Scientist: The target is molybdopterin-guanine dinucleotide biosynthesis protein B from Fusobacterium: MGAIKPFILQICGYKNTGKTTFLNKLVKFFTAHNFKVGTIKHDGHDFETTNYLEDNFQHFNSGAKKSIVFSKNKWLLVEKDNKSLEDMIEIMSDMDIVIIEGCKNSTLPKIELLRKGVSETPVSNPLNRIGVYSDFDYLGEKCFKKDSDEVFNYLLNLLK

The starting design is an 85-residue minibinder: HNYKRVLRRRLWNKERFFKLKFEQLGIKDTEEYEEQLREAWEAVEASDVDEGAGAEAEFRRLQRLADEYEERVPARWEEANEEKR

Backbone model:
Amino acid sequence: MGAIKPFILQICGYKNTGKTTFLNKLVKFFTAHNFKVGTIKHDGHDFETTNYLEDNFQHFNSGAKKSIVFSKNKWLLVEKDNKSLEDMIEIMSDMDIVIIEGCKNSTLPKIELLRKGVSETPVSNPLNRIGVYSDFDYLGEKCFKKDSDEVFNYLLNLLK
Amino acid sequence: HNYKRVLRRRLWNKERFFKLKFEQLGIKDTEEYEEQLREAWEAVEASDVDEGAGAEAEFRRLQRLADEYEERVPARWEEANEEKR
């Protein structure tokens, strides 16, 4: 059975538990190991585009259903459509791994971030959790400490 | 439509995750789950779900088959955790 791409990993946790910092570390780590990495962020509130000064967001805010800005090396599409998480993952079908921030109710494999004084007990479904990533010892399940590289090597071995 | 690719990716991701959980929980009696997974793979690979009329209905049927597998395995994990206490 050959590898089928992409592997999907979800990151979840309360505000201020360090999700973005951890996700950026994962991207850096996997990129350094020659994986093609995609990322998806689910914002539970409709995200704001009116503060952008790019012309394509102005066109979009004026009513365009799709708007693109592109250059030699990169491009951006904003689209007014009711897409699912699965639709977003499919866009990234040419990636080796896709890391998702948010979507706490999904059944996708996830790591939940904990932080002393902010969130000390996981709230996601433990049956979908690989483990917790924490700045303190958590005894209820597999715990990856934030001051250790264990989580990165663990995930790398899972992808092999 | 790329329904078959979606189904394959979903099965593969779940297979990797279940392997991880079996290892974490020390579950060695995995033959029943492996056979069910093989059956799901065979159903997906044999399907022409991206062809002809009824593609969305066939896609939903194959998703449901995979969902039933996923629902059953987590219950087994809860039982294993309680036995270790």
């Amino acid at each position: 059975m050959g590898a089928i791409k992409p592997f999907i990993l979800q990151i979840c946790g309360y505000k201020n538990t360090g999700k973005t910092t951890f996700l950026n570390k994962l991207v850096k780590f996997f990129t350094a190991h020659n994986f093609k990495v995609g990322t998806i962020k689910h914002d539970g509130h409709d995200f704001e585009t009116t503060n952008y000064l790019e012309d394509n967001f102005q066109h979009f805010n004026s009513g365009a259903k799709k708007s693109i800005v592109f250059s030699k090396n990169k491009w951006l599409l904003v689209e007014k459509d009711n897409k699912s998480l699965e639709d977003m993952i499919e866009i990234m079908s040419d990636m080796d791994i896709v890391i998702i921030e948010g979507c706490k109710n999904s059944t996708l494999p996830k790591i939940e971030l904990l932080r002393k004084g902010v969130s000390e007990t996981p709230v996601s479904n433990p049956l979908n959790r690989i483990g917790v990533y924490s700045d303190f010892d958590y005894l209820g399940e597999k715990c990856f400490k934030k001051d250790s590289d264990e989580v990165f090597n663990y995930l790398l071995n899972l992808l092999k | 439509h790329n329904y078959k690719r979606v189904l394959r990716r979903r099965l593969w991701n779940k297979e990797r995750f279940f392997k991880l959980k079996f290892e974490q929980l020390g579950i060695k009696d995995t033959e029943e789950y492996e056979e069910q997974l093989r059956e799901a793979w065979e159903a997906v690979e044999a399907s022409d779900v991206d062809e002809g009329a009824g593609a969305e209905a066939e896609f939903r049927r194959l998703q449901r088959l995979a969902d039933e597998y996923e629902e059953r395995v987590p219950a087994r994990w809860e039982e294993a955790n309680e036995e270790k206490r």

How does it sit?

Colleague: Every structure and binding effect here is computed, not measured. The binder's first helix supplies most of the interface, running from the target's acidic E86 and E90, past its strand at F7 and I8, to its I130 and Y154. The second helix meets target M1 and I4, and the third meets target L127.

Scientist: What's your verdict on N to M at position 13: a help, a hindrance, or neither?

Colleague: A predicted hindrance. Binder N13 hydrogen-bonds to the backbone of target P6 and I8 and rests against F7 and I8. Methionine lacks the amide for those bonds, a likely cause, though this candidate cannot be placed reliably on the target.

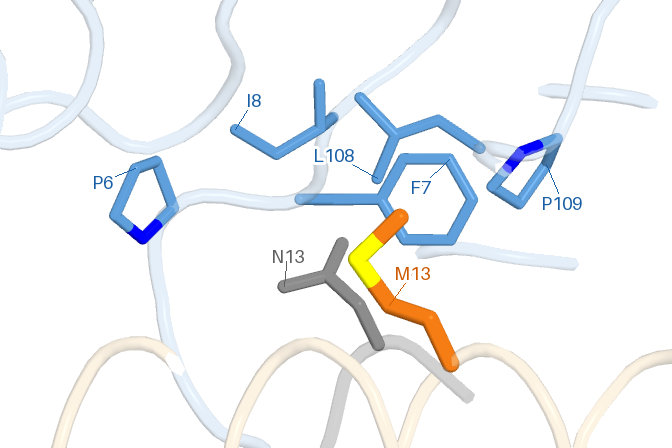
N to M at position 13, with the old side chain gray, the new one orange, and target residues including P6, F7 and I8 blue. Throughout, dashed lines are the polar contacts of just the one model drawn; the description keeps to bonds found in a majority of the models.

Scientist: Would I regret ordering W to S at position 12?

Colleague: No, predicted binding improves, and this becomes the running best. Tryptophan lies against target A3, I4 and F7. Serine keeps the I4 contact and adds a hydrogen bond to its backbone, while binder R16 gains target A3 and loses its bond to K160. A small side chain may let the target's N-terminal loop settle more comfortably.

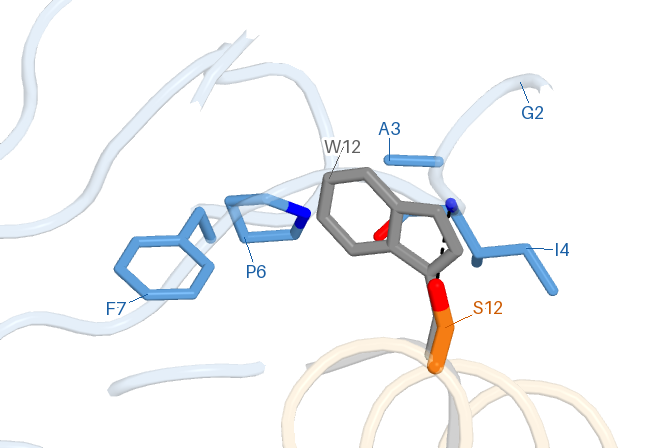
W to S at position 12, beside target A3, I4 and F7.

Scientist: Does R to L at position 5 make a weaker binder?

Colleague: Yes, it is modelled as weaker than the running best. Binder R5 forms a salt bridge with target E90, whereas leucine only grazes target I4 and E90. Losing the charge pair probably explains it.

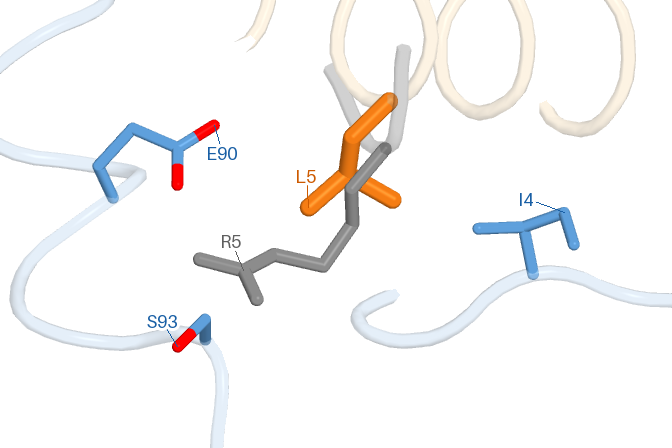
R to L at position 5, near target I4, E90 and S93.

Scientist: Does P to Y at position 74 help, hinder, or do neither?

Colleague: It helps in the prediction, and joins S12 in the running best. Like proline, tyrosine contacts target L127, but it also hydrogen-bonds to target N128, which may anchor the third helix. Elsewhere, binder R9 gains a salt bridge with target E90.

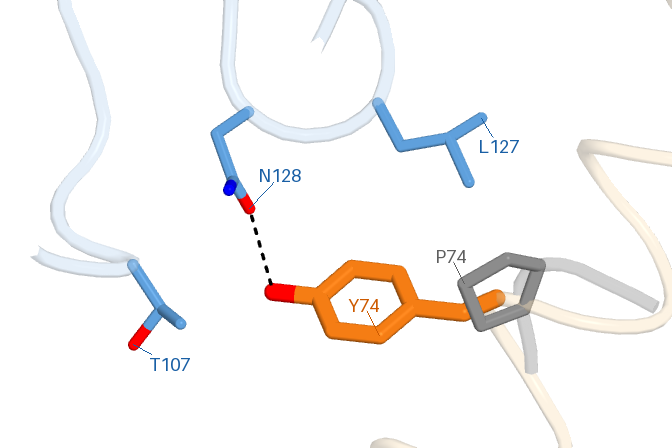
P to Y at position 74, beside target L127 and N128.

Scientist: Is W to I at position 41 an edit I'd regret?

Colleague: Probably; computed binding gets far worse. Binder W41, on the second helix, lies against target M1 and I4. Isoleucine may be too small to support those nonpolar side chains, but its placement is too uncertain to describe new contacts.

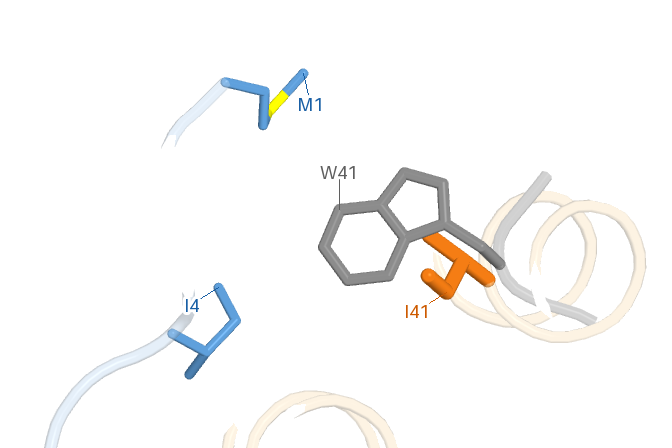
W to I at position 41, with target M1 and I4.

Scientist: I wonder whether R to N at position 5 weakens binding.

Colleague: Yes, it is predicted to be far weaker. In the running best, R5 pairs with target E90 and touches S93. The asparagine candidate has no dependable bound arrangement. Like leucine, it removes the positive charge and shortens the reach, suggesting those properties matter.

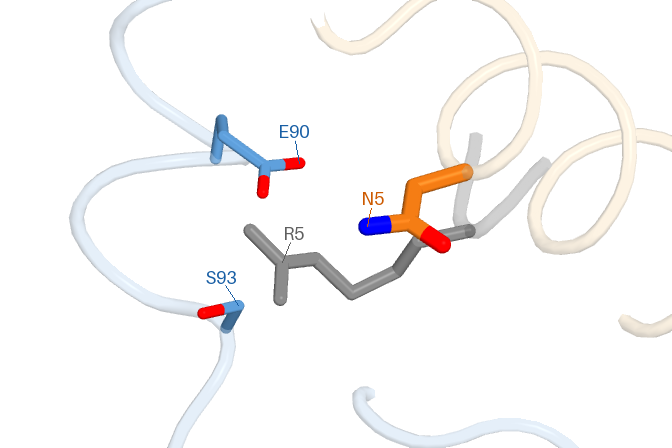
R to N at position 5, near target E90 and S93.

Scientist: And your verdict on W to L at position 77?

Colleague: A large predicted help, carried forward with S12 and Y74. Tryptophan sits against target L127, which leucine scarcely reaches. Binder Y74 gains packing against target N128, while binder S12 loses a backbone bond to target G2. Removing bulk may let the third helix sit better, but the contacts don't explain so large a gain.

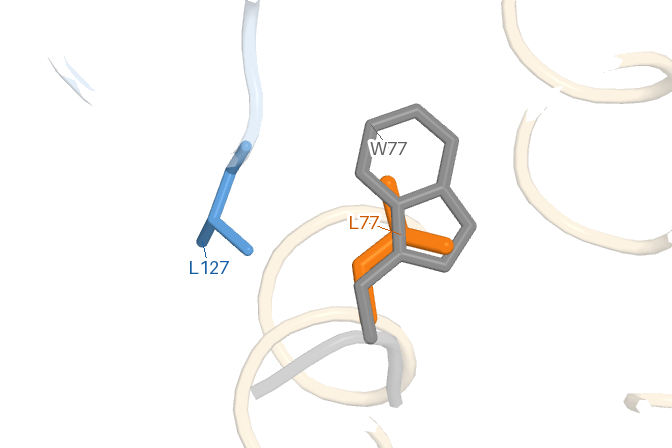
W to L at position 77, beside target L127.

Scientist: Would I be sorry to order N to D at position 13?

Colleague: Probably; expected binding is far worse than for the new running best. Asparagine's bonds to the backbone of target P6 and I8 vanish, leaving faint contact with I4, P6 and I8. Aspartate is similar in size, but charged and unable to donate hydrogen bonds, probably a poor match for backbone carbonyls. Binder Q24 also loses its bond to target Y154.

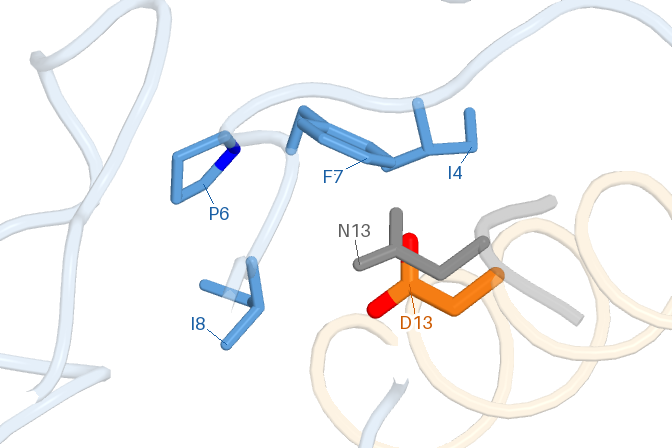
N to D at position 13, among target I4, P6, F7 and I8.

Scientist: Is the binder weaker with E to D at position 15?

Colleague: Not weaker, just about equivalent in the prediction, so E15 stays. Both acidic side chains touch target M1, and the extra length seems unimportant.

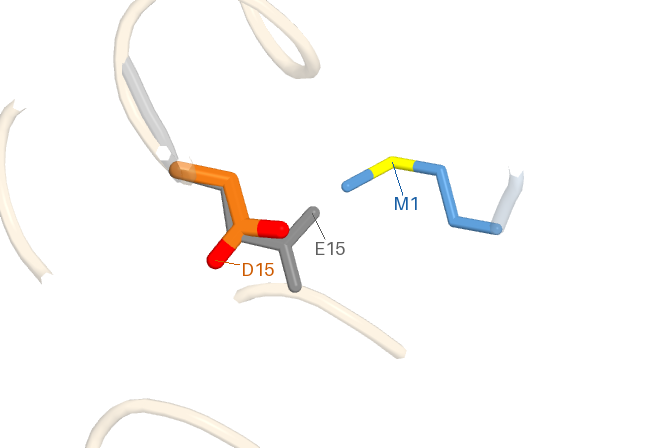
E to D at position 15, next to target M1.

Scientist: Is Q to L at position 24 a help, a hindrance, or neither?

Colleague: A hindrance, as modelled. Binder Q24 hydrogen-bonds to target Y154 and the backbone of I130. Leucine only brushes them, and binder F17 loses contact with target L127. Although those neighbours are largely hydrophobic, this position appears to need a polar tip.

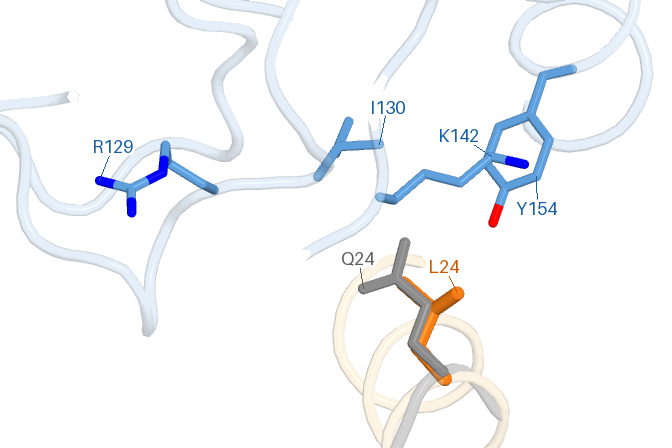
Q to L at position 24, near target I130 and Y154.

Scientist: Would I regret R to K at position 16?

Colleague: Not really; predicted binding is about the same, and R16 stays. Arginine bonds to the backbone of target I4 and touches F7. Lysine keeps F7, adds target A3 and bonds to the backbone of target K160 instead, apparently an even trade.

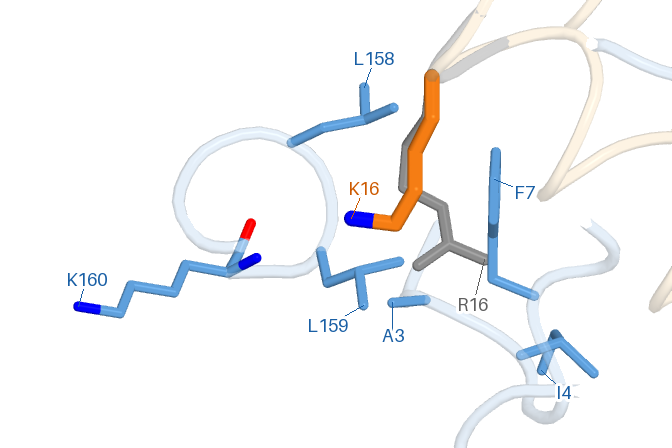
R to K at position 16, with target A3, I4, F7 and K160.

Scientist: Does E to R at position 78 weaken the binder?

Colleague: No, computed binding is roughly level, so the running best keeps E78. Either side chain leans on target L127. That partner is uncharged, which may be why reversing the charge matters little.

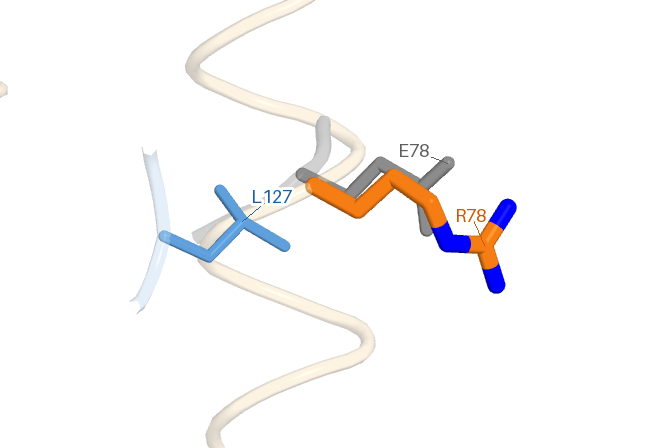
E to R at position 78, beside target L127.

Scientist: How would you judge L to M at position 20?

Colleague: Neither help nor hindrance in the prediction, and L20 remains. Leucine nestles against target I130, Y154 and L158. Methionine retains I130 and Y154 but gives up L158, while binder R16 picks up target A3. Either nonpolar side chain seems to suit this patch.

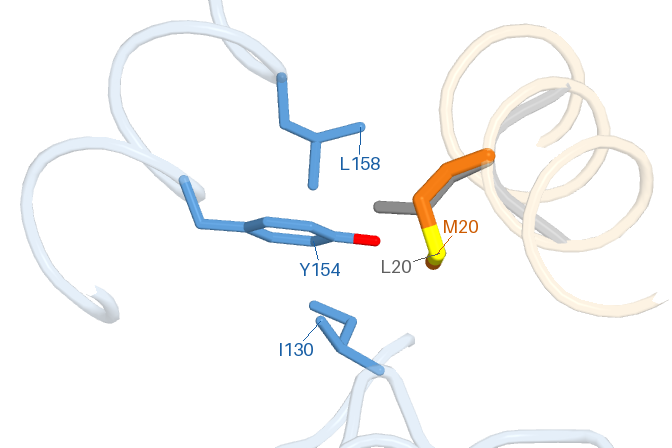
L to M at position 20, among target I130, Y154 and L158.

Scientist: Is N to Q at position 13 something I'd regret ordering?

Colleague: Probably; modelled binding gets worse. Glutamine keeps the backbone bond to target I8 and contacts F7, I8 and P109, but loses asparagine's bond to P6. The extra methylene likely moves the amide out of register.

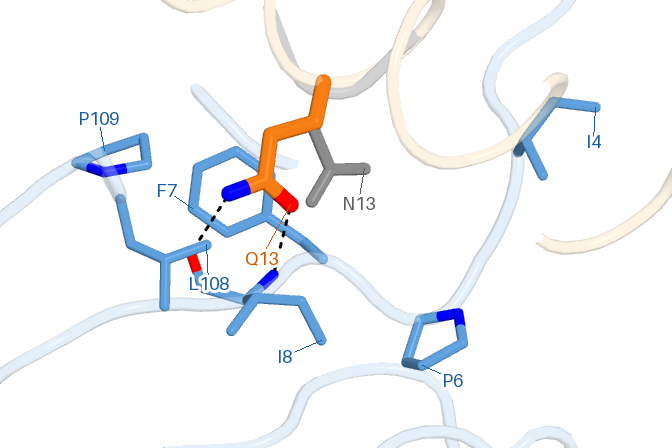
N to Q at position 13, near target P6, F7, I8 and P109.

Scientist: Could you tell me whether S to H at position 12 makes binding weaker?

Colleague: Yes, it is predicted to be weaker. Histidine preserves serine's contact and backbone bond with target I4. However, binder R8 loses target I4, and binder N13 loses its bond to target I8. As with tryptophan, a ring here may disturb the surrounding fit.

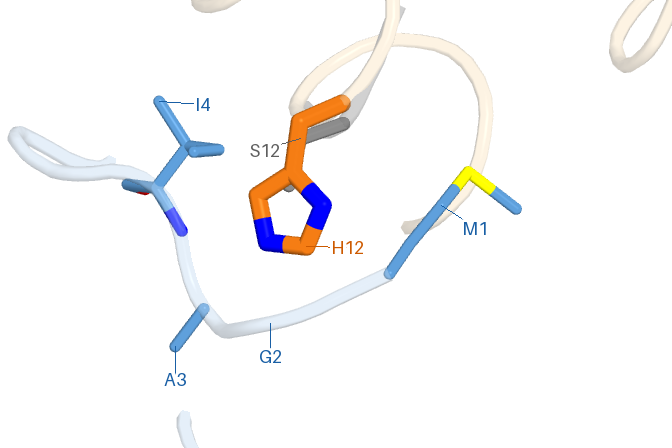
S to H at position 12, beside target G2, A3 and I4.

Scientist: Which design comes out best overall?

Colleague: The one combining W to S at position 12, P to Y at position 74 and W to L at position 77. It is predicted to bind far better than the start, with a confidently modelled interface.

Its sequence is: HNYKRVLRRRLSNKERFFKLKFEQLGIKDTEEYEEQLREAWEAVEASDVDEGAGAEAEFRRLQRLADEYEERVYARLEEANEEKR

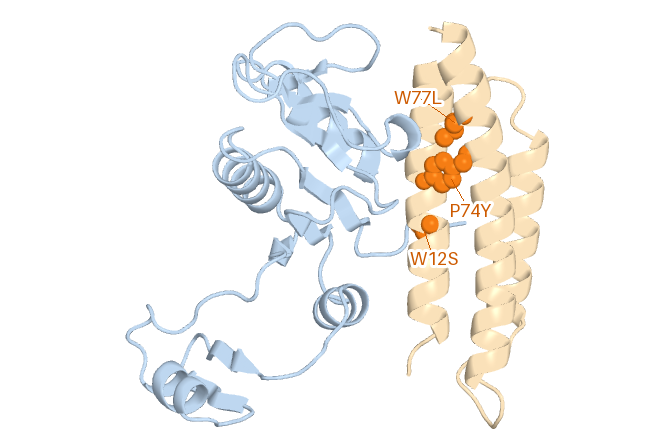
The whole final complex, with the target pale blue, the binder pale orange and side chains that differ from the start as orange spheres.

Scientist: So what does this target want from a binder?

Colleague: The predictions favor a first helix with well-placed polar groups: R5 pairing with target E90, N13 bonding to the backbone of target P6 and I8, and Q24 reaching target I130 and Y154. Binder R9 meets the acidic patch and binder F17 lies across target P109 and L127 to I130, though no edit tests either.

They also favor a small serine at binder position 12, tryptophan at 41, a hydrogen-bonding tyrosine at 74 and leucine over tryptophan at 77. There is latitude for either acid at 15, arginine or lysine at 16, leucine or methionine at 20, and either charge at 78. They argue against losing the charge at 5, adding bulk at 12, shrinking 41, making 24 nonpolar, or replacing N13 even with a close relative.